Designing an antibody Fv against 5-carboxymethyl-2-hydroxymuconate Delta-isomerase

The target was bacterial 5-carboxymethyl-2-hydroxymuconate Delta-isomerase: MPHCIVEYTDNLGPEVGIRDLLEKVAAKFRDSDGVFPTGGIRVRAIRLTEYVIADGMADDAFVNVTAKIGPGRDPAFKKRFFSELFSVVKEHLQPVFDTRSFALSLYVEEADENGSYKENNIHARLKNRHQQL

The starting Fv, numbered sequentially along each chain (H: marks heavy, L: light, and no prefix the target), was: VH: DVQLQESGPSLVKPSQTLSLTCSVTGDSVTSGAWSWIRKFPGNRLEYMGYVHGSGSTGYNPSLKSRISITRDTSKNQYYLDLNSVTTEDTATYYCANLIRFYWGQGTLVTVSA VL: DIVLTQSPATLSVTPGNSVSLSCRASQSIRKSLHWYQQKSHESPRLLIKFASKLASGIPSRFSGSGSGTDFTLSINSVETEDFGMYFCQQSLENPATFGGGTKLEIK

Computed backbone of the complex, before any changes:
Amino acid sequence: MPHCIVEYTDNLGPEVGIRDLLEKVAAKFRDSDGVFPTGGIRVRAIRLTEYVIADGMADDAFVNVTAKIGPGRDPAFKKRFFSELFSVVKEHLQPVFDTRSFALSLYVEEADENGSYKENNIHARLKNRHQQL
Amino acid sequence: DVQLQESGPSLVKPSQTLSLTCSVTGDSVTSGAWSWIRKFPGNRLEYMGYVHGSGSTGYNPSLKSRISITRDTSKNQYYLDLNSVTTEDTATYYCANLIRFYWGQGTLVTVSA
Amino acid sequence: DIVLTQSPATLSVTPGNSVSLSCRASQSIRKSLHWYQQKSHESPRLLIKFASKLASGIPSRFSGSGSGTDFTLSINSVETEDFGMYFCQQSLENPATFGGGTKLEIK
């Protein structure tokens, strides 16, 4: 199930719209032709208050995105999908690049099946919604 | 060559809703956050809030019960609605982008019976 | 809210002299402090972003310094076009806040 974690430095300010970025990331995962089931999508942010960037001499900023997915997805789909996801994130954060020193990265991690434990009834809630009048 | 232009009434009566439009050219309202700021008589500036291109908002807590900021991506505009105005809301209202540092020219709105 | 306190409220200067304007924040805002000039009947004009970075098209006689809570805008050899209001603005926390302004006027 896709987890997507957006780590960001606290010097970006509120108008960068991190909550808005989370909504765009979640929407991208939902728009995957069913590869990522909606009930498994969990997108979140971590505001970083302690960090050192580069030489520590400037007020640099960064955003790091980590996607954690299950194994077995088609490699060609993954390359295209995560390239598109990176473009969505970069476009949202482009105003930051335009005005200050900033770094953006996206990393994709696949879960080991032997180390994965899950139970999720959100899928059932979504099916019940479809069945209501 | 990004331009922001405020438009709307220059006079509003107490208890009514103040409604302003910002027209944006040279950039898209779908990109980034778009803000309203006002300057009172006596030169005090107050940030009112923003709307992001997705439609999400962040407001000054002092205004949260009265303010609504929205956008229309097809018109490339965003809007301010301030409810239940009093004479204390008399100010010059600016649209702005505080990340890219764009400002409109400002429009004076007087709240008077 | 983060309070920005500007001093002095009014600064009278003879053209050719240098001046410094102060902005103090009620808590650390790191370098998320911006300086604007506003002349009568005009919109704010960005001078300095992120405490010390000169905005595009701004003369080099303007400079900014500071970090944390104490910030300074300096104008080396004031010109007649520099008279007007000066505001600092913080962008670290919601709501964004502005200082009360410093009026720079001819002596």

Every structure and binding outcome described here was predicted by computation, and none was measured.

Step 1 combined H:G32N in CDR-H1, H:H52R in CDR-H2 and H:R100W in CDR-H3, and computed binding went up. The histidine at H:52 had packed against target D20 and hydrogen-bonded to it. The longer, positively charged arginine formed a salt bridge with D20, lay against G17 and donated hydrogen bonds to the backbone of E15 and V16, although it also came near the like charge of K24. H:N32 rested on P95, which the glycine had only grazed. H:W100 kept the packing on P95 and replaced a salt bridge to D98 with a hydrogen bond. This step alone could not divide the credit, and all three substitutions passed into the current lead.

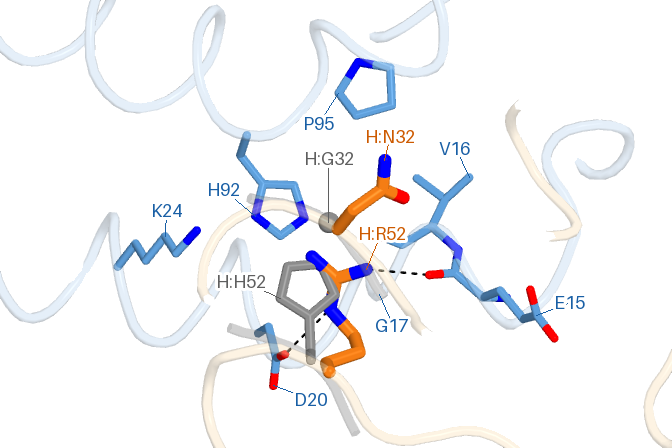
H:H52R and H:G32N near target E15, V16, D20 and P95, with old side chains in gray, new ones in orange and target residues in blue. These views use one predicted model apiece and draw its polar contacts as dashes; the text follows the consensus of the predictions, so the two can differ.

Step 2 made the CDR-H1 substitution H:S35K, which came out far behind in the prediction. The serine had hydrogen-bonded to target E15, whereas the lysine variant could not be placed reliably on the target. A lysine might seem a natural partner for a glutamate, but the site probably had room only for a short side chain. The serine stayed.

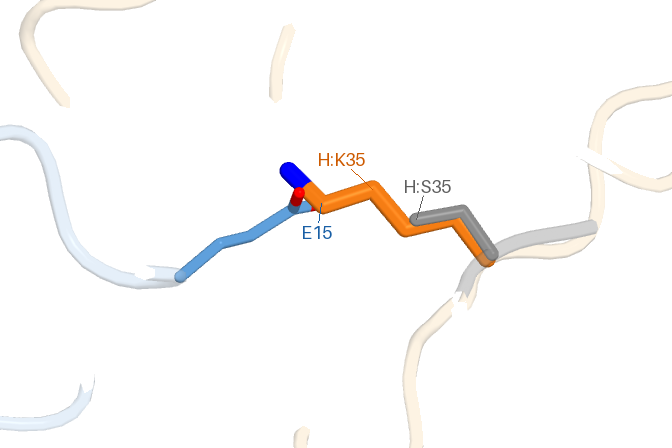
H:S35K beside target E15, with the variant laid onto the earlier design's pose.

In step 3, L:S32A in CDR-L1 was joined by L:L92K and L:E93I in CDR-L3. Computed binding fell sharply. L:L92 had packed against target N11, while L:S32 had brushed N11 and D59, and L:E93 had brushed P14. In the variant the antibody shifted on the target, leaving L:A32 in faint contact with T99, L:K92 in faint contact with S101 and L:I93 without a steady partner. The shift could not be traced to any one substitution, and none was kept.

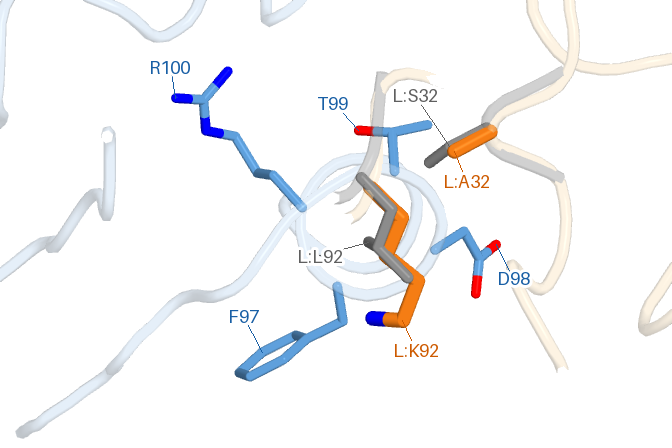
L:L92K and L:S32A with target F97, D98, T99 and R100, the old binder laid onto the new pose.

Step 4 tried L:S32N alone, a change expected to reduce affinity. The asparagine packed against target N11, which the serine had scarcely reached, but L:L92 lost its own contact with N11. The larger side chain may simply have displaced a useful neighbor. The current lead was unchanged.

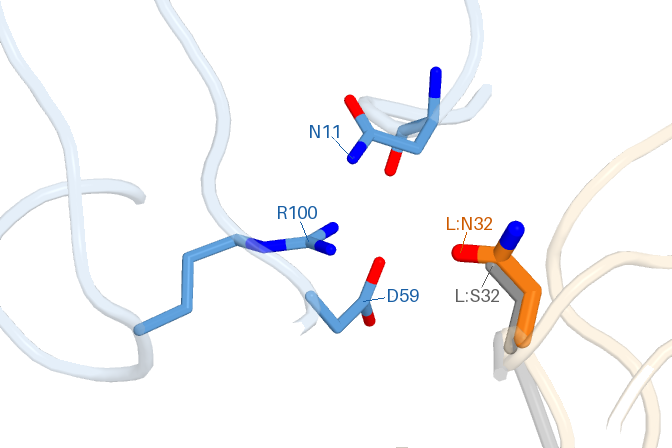
L:S32N with target N11, D59 and R100.

Step 5 brought together H:S35N, H:R52T and the CDR-L1 substitution L:R30E, and the variant came out far behind in the prediction. It had no dependable modelled position, so only the old contacts offered clues. H:S35 had bonded to target E15, H:R52 had paired with D20, and L:R30 had formed a salt bridge with D10 and a hydrogen bond to the T49 backbone. Removing two arginines and adding a carboxylate plausibly suited this acidic surface poorly, though the separate effects were unknown. All three were discarded.

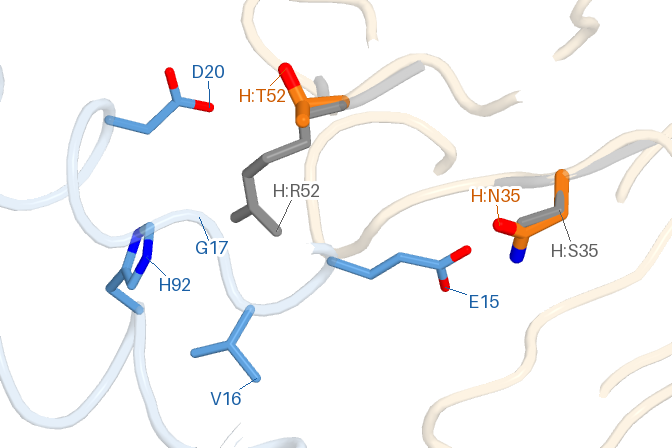
H:R52T and H:S35N laid onto the earlier design's pose, near target E15, V16, D20 and H92.

With H:S56Y in CDR-H2, step 6 raised computed binding. The serine had only skimmed target D20, but the tyrosine packed against both R19 and D20, probably because its broad ring spanned a gap that serine could not. Nearby contacts rearranged. H:R52 left G17 and gained packing and a hydrogen bond with target H92, H:W100 moved its hydrogen bond from D98 to the P95 backbone, and L:F50 lost contact with T99. The tyrosine became part of the current lead.

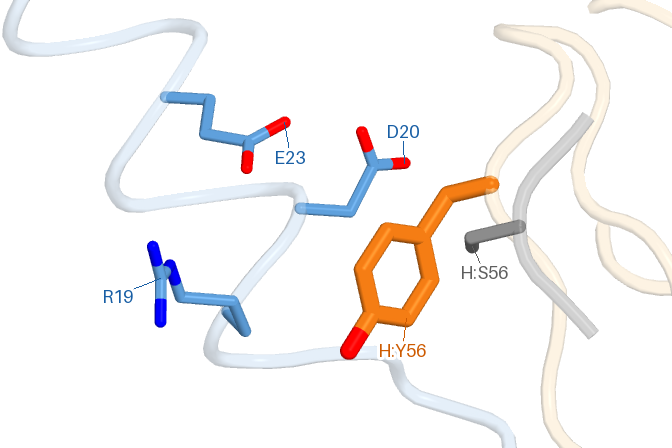
H:S56Y with target R19, D20 and E23.

Step 7 introduced L:K31H in CDR-L1 and left computed binding about the same. Histidine lay against target D59 as lysine had, while L:L92 lost a contact with D10. The lysine had formed no salt bridge with D59, which may explain why its charge was dispensable. The current lead retained L:K31.

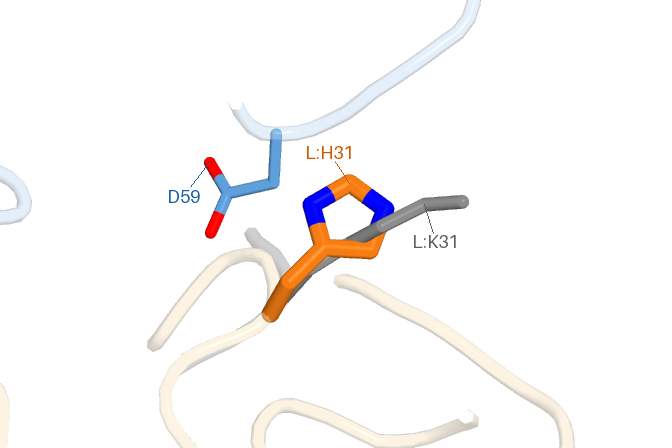
L:K31H beside target D59.

Step 8, H:R52L, was expected to reduce affinity greatly. Leucine packed against target G17 and D20, but its hydrocarbon side chain could supply neither the salt bridge to D20 nor the hydrogen bonds to target H92 and the E15 and V16 backbone. H:N32, H:Y50 and H:Y56 each lost a contact too. New hydrogen bonds from the backbone of H:G53 and H:S54 to D20 did not compensate, suggesting that the arginine's polar network mattered more than filling the space. The arginine was kept.

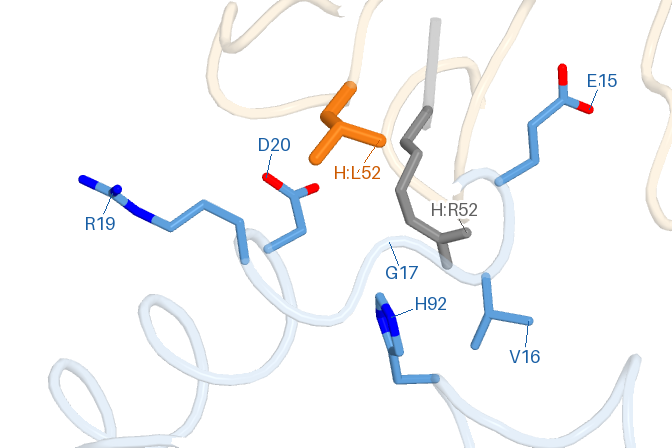
H:R52L among target E15, V16, G17, D20 and H92.

Step 9 combined H:Y50I in CDR-H2 with H:I99T and H:W100A in CDR-H3, and computed binding dropped steeply. In the current lead, H:Y50 covered target P14 and E15, H:I99 lay against E15, V16 and P95, and H:W100 rested on P95 and D98. No convincing arrangement of the complex emerged for the variant. Shrinking three central side chains at once probably removed too much packing surface, and the set was dropped.

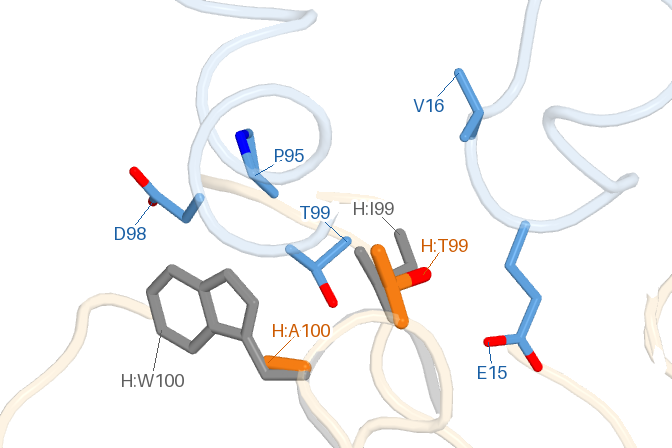
H:I99T and H:W100A laid onto the earlier design's pose, with target E15, V16, P95, D98 and T99.

The single substitution of step 10, H:Y50M, came out behind in the prediction. Methionine still touched target E15 but gave up the tyrosine's packing on P14 and its hydrogen bond to that residue's backbone. The bond from H:W100 to the P95 backbone and the contact of L:L92 with D10 also disappeared. A flexible side chain seemed a poor replacement for a flat ring against proline, and the tyrosine remained.

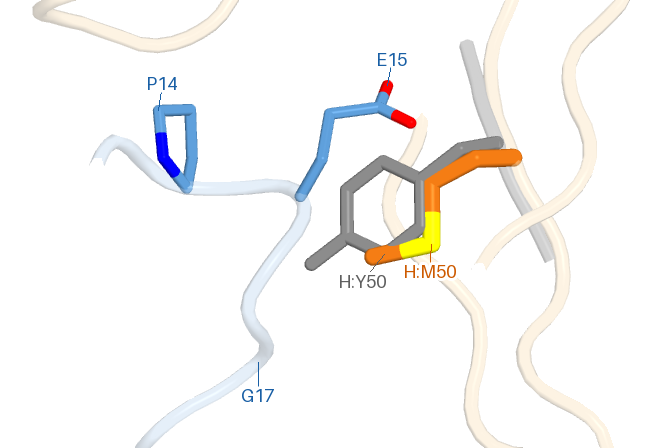
H:Y50M with target P14, E15 and G17.

Step 11 tested H:N32Y, and computed binding went down by a wide margin. Tyrosine packed against target P95 just as asparagine had, so the differences lay elsewhere. H:I99 lost its packing on E15 and V16 and its backbone hydrogen bond to T99, while H:W100 gained contact with T99 and L:L92 with N11. The bulky ring may have pushed CDR-H3 out of its seat. It was not adopted.

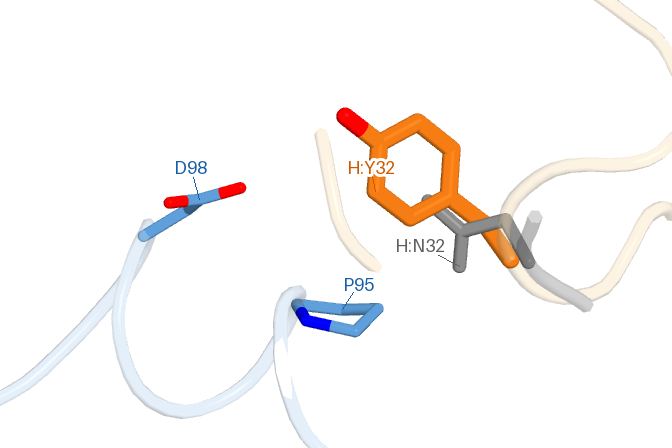
H:N32Y near target P95 and D98.

Step 12 restored a starting residue through H:R52H, which put the design far behind the current lead in the prediction. Histidine hydrogen-bonded to target D20 and touched target H92, but it lacked the salt bridge and the bonds to the E15 and V16 backbone. This reversal isolated one substitution from step 1 and showed that arginine mattered in its own right, at least in this background, presumably for its reach, charge and several hydrogen bond donors. H:R52 stayed.

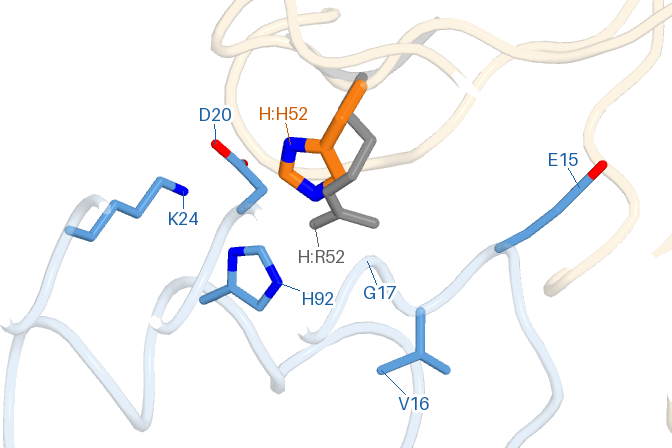
H:R52H with target E15, V16, D20, K24 and H92.

Step 13 combined H:Y50F, L:K31H and L:L92K, a set expected to enhance affinity. Phenylalanine preserved the packing on target P14 and E15 without the tyrosine's hydrogen bond, suggesting that the ring was what methionine had lacked. L:H31 kept the contact with D59. L:K92 lay against D10 as leucine had and added a salt bridge to it, despite the nearby positive charge of R47, and L:R30 also gained packing on D10. Since L:K31H had been neutral alone, the new salt bridge was a plausible source of the gain, but its effect was not separated from that of H:Y50F. L:L92K had also appeared in step 3, a reminder that a losing combination does not condemn each member. All three entered the current lead.

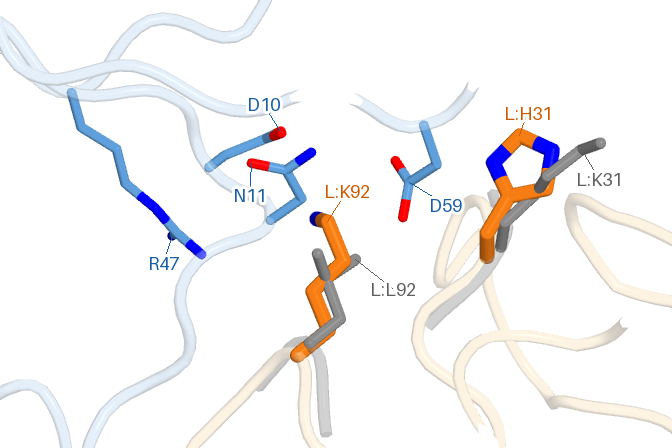
L:L92K and L:K31H with target D10, N11, R47 and D59.

Step 14 returned three positions to their starting residues with H:N32G, H:Y56S and H:W100R. Computed binding went down. Glycine barely reached target P95, serine touched D20 but not R19, and arginine regained the salt bridge to D98 while giving up the bond to the P95 backbone. H:F50 also lost P14, H:R52 traded packing on target H92 for G17, and H:I99 lost its backbone bond to T99. The recovered charge pair apparently did not repay these losses, so the current lead stood.

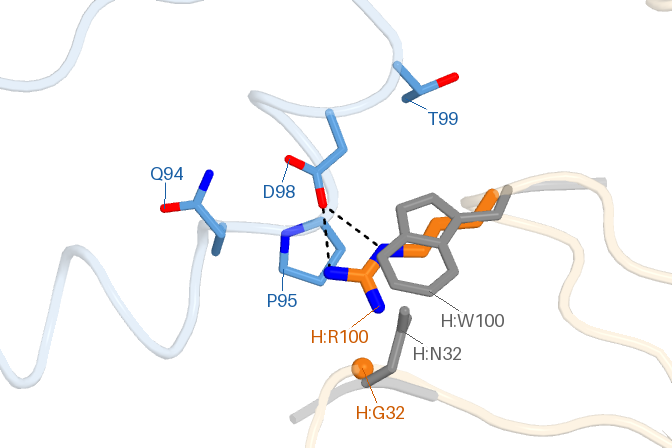
H:W100R and H:N32G near target Q94, P95, D98 and T99.

In step 15, H:R52Y, L:R30K and the CDR-L3 substitution L:S91T together came out behind in the prediction. Tyrosine packed against target G17, D20 and H92 and hydrogen-bonded to that histidine, but it lost the D20 salt bridge and the bonds to the E15 and V16 backbone. L:K30 preserved the interactions with D10 and T49 but not the packing on Y51. L:T91, like the serine, only grazed G13 and P14. Losing H:R52 was a likely cause, given steps 8 and 12, though the light chain changes could have contributed. The variant was set aside.

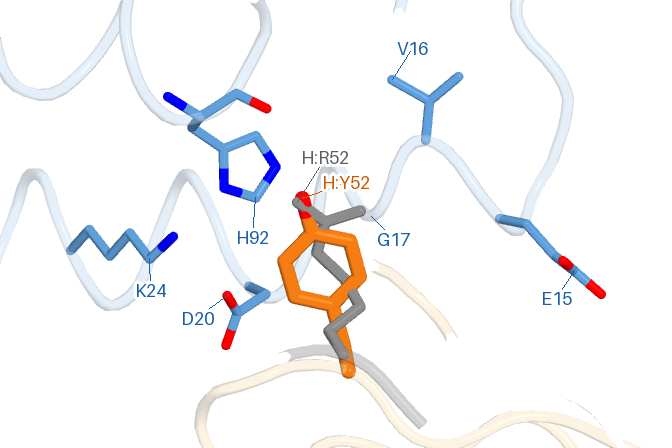
H:R52Y with target E15, V16, G17, D20 and H92.

The best design overall was that of step 13, which carried H:G32N, H:Y50F, H:H52R, H:S56Y, H:R100W, L:K31H and L:L92K. It came out far ahead of the starting Fv in the prediction, with a confidently modelled interface.

Its sequence was: VH: DVQLQESGPSLVKPSQTLSLTCSVTGDSVTSNAWSWIRKFPGNRLEYMGFVRGSGYTGYNPSLKSRISITRDTSKNQYYLDLNSVTTEDTATYYCANLIWFYWGQGTLVTVSA VL: DIVLTQSPATLSVTPGNSVSLSCRASQSIRHSLHWYQQKSHESPRLLIKFASKLASGIPSRFSGSGSGTDFTLSINSVETEDFGMYFCQQSKENPATFGGGTKLEIK

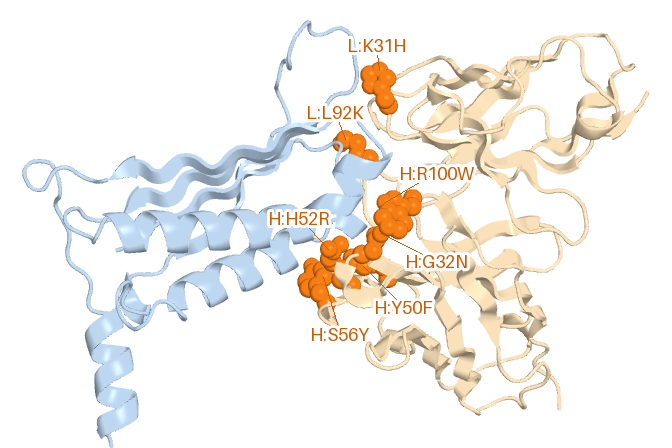
The whole final complex, with the target in pale blue, the binder in pale orange and the side chains that differ from the start as orange spheres.

Against this target, the predictions favored positive side chains that could reach particular aspartates. The clearest case was arginine at H:52, which paired with D20 while bonding to the backbone of target E15, V16 and H92. L:R30 and L:K92 similarly flanked D10, although both were varied only in combinations. The favored packing came from an aromatic ring at H:50 against P14 and E15, tyrosine at H:56 against R19 and D20, and H:I99, H:W100 and a modestly sized H:N32 around P95. L:31 accepted either lysine or histidine.

The predictions disfavored every tested replacement of H:R52, the loss of the ring at H:50, and shrinking the central packing residues together. They also argued against added bulk in the form of lysine at H:35, tyrosine at H:32 or asparagine at L:32, even where the larger side chain offered a complementary charge or a contact of its own.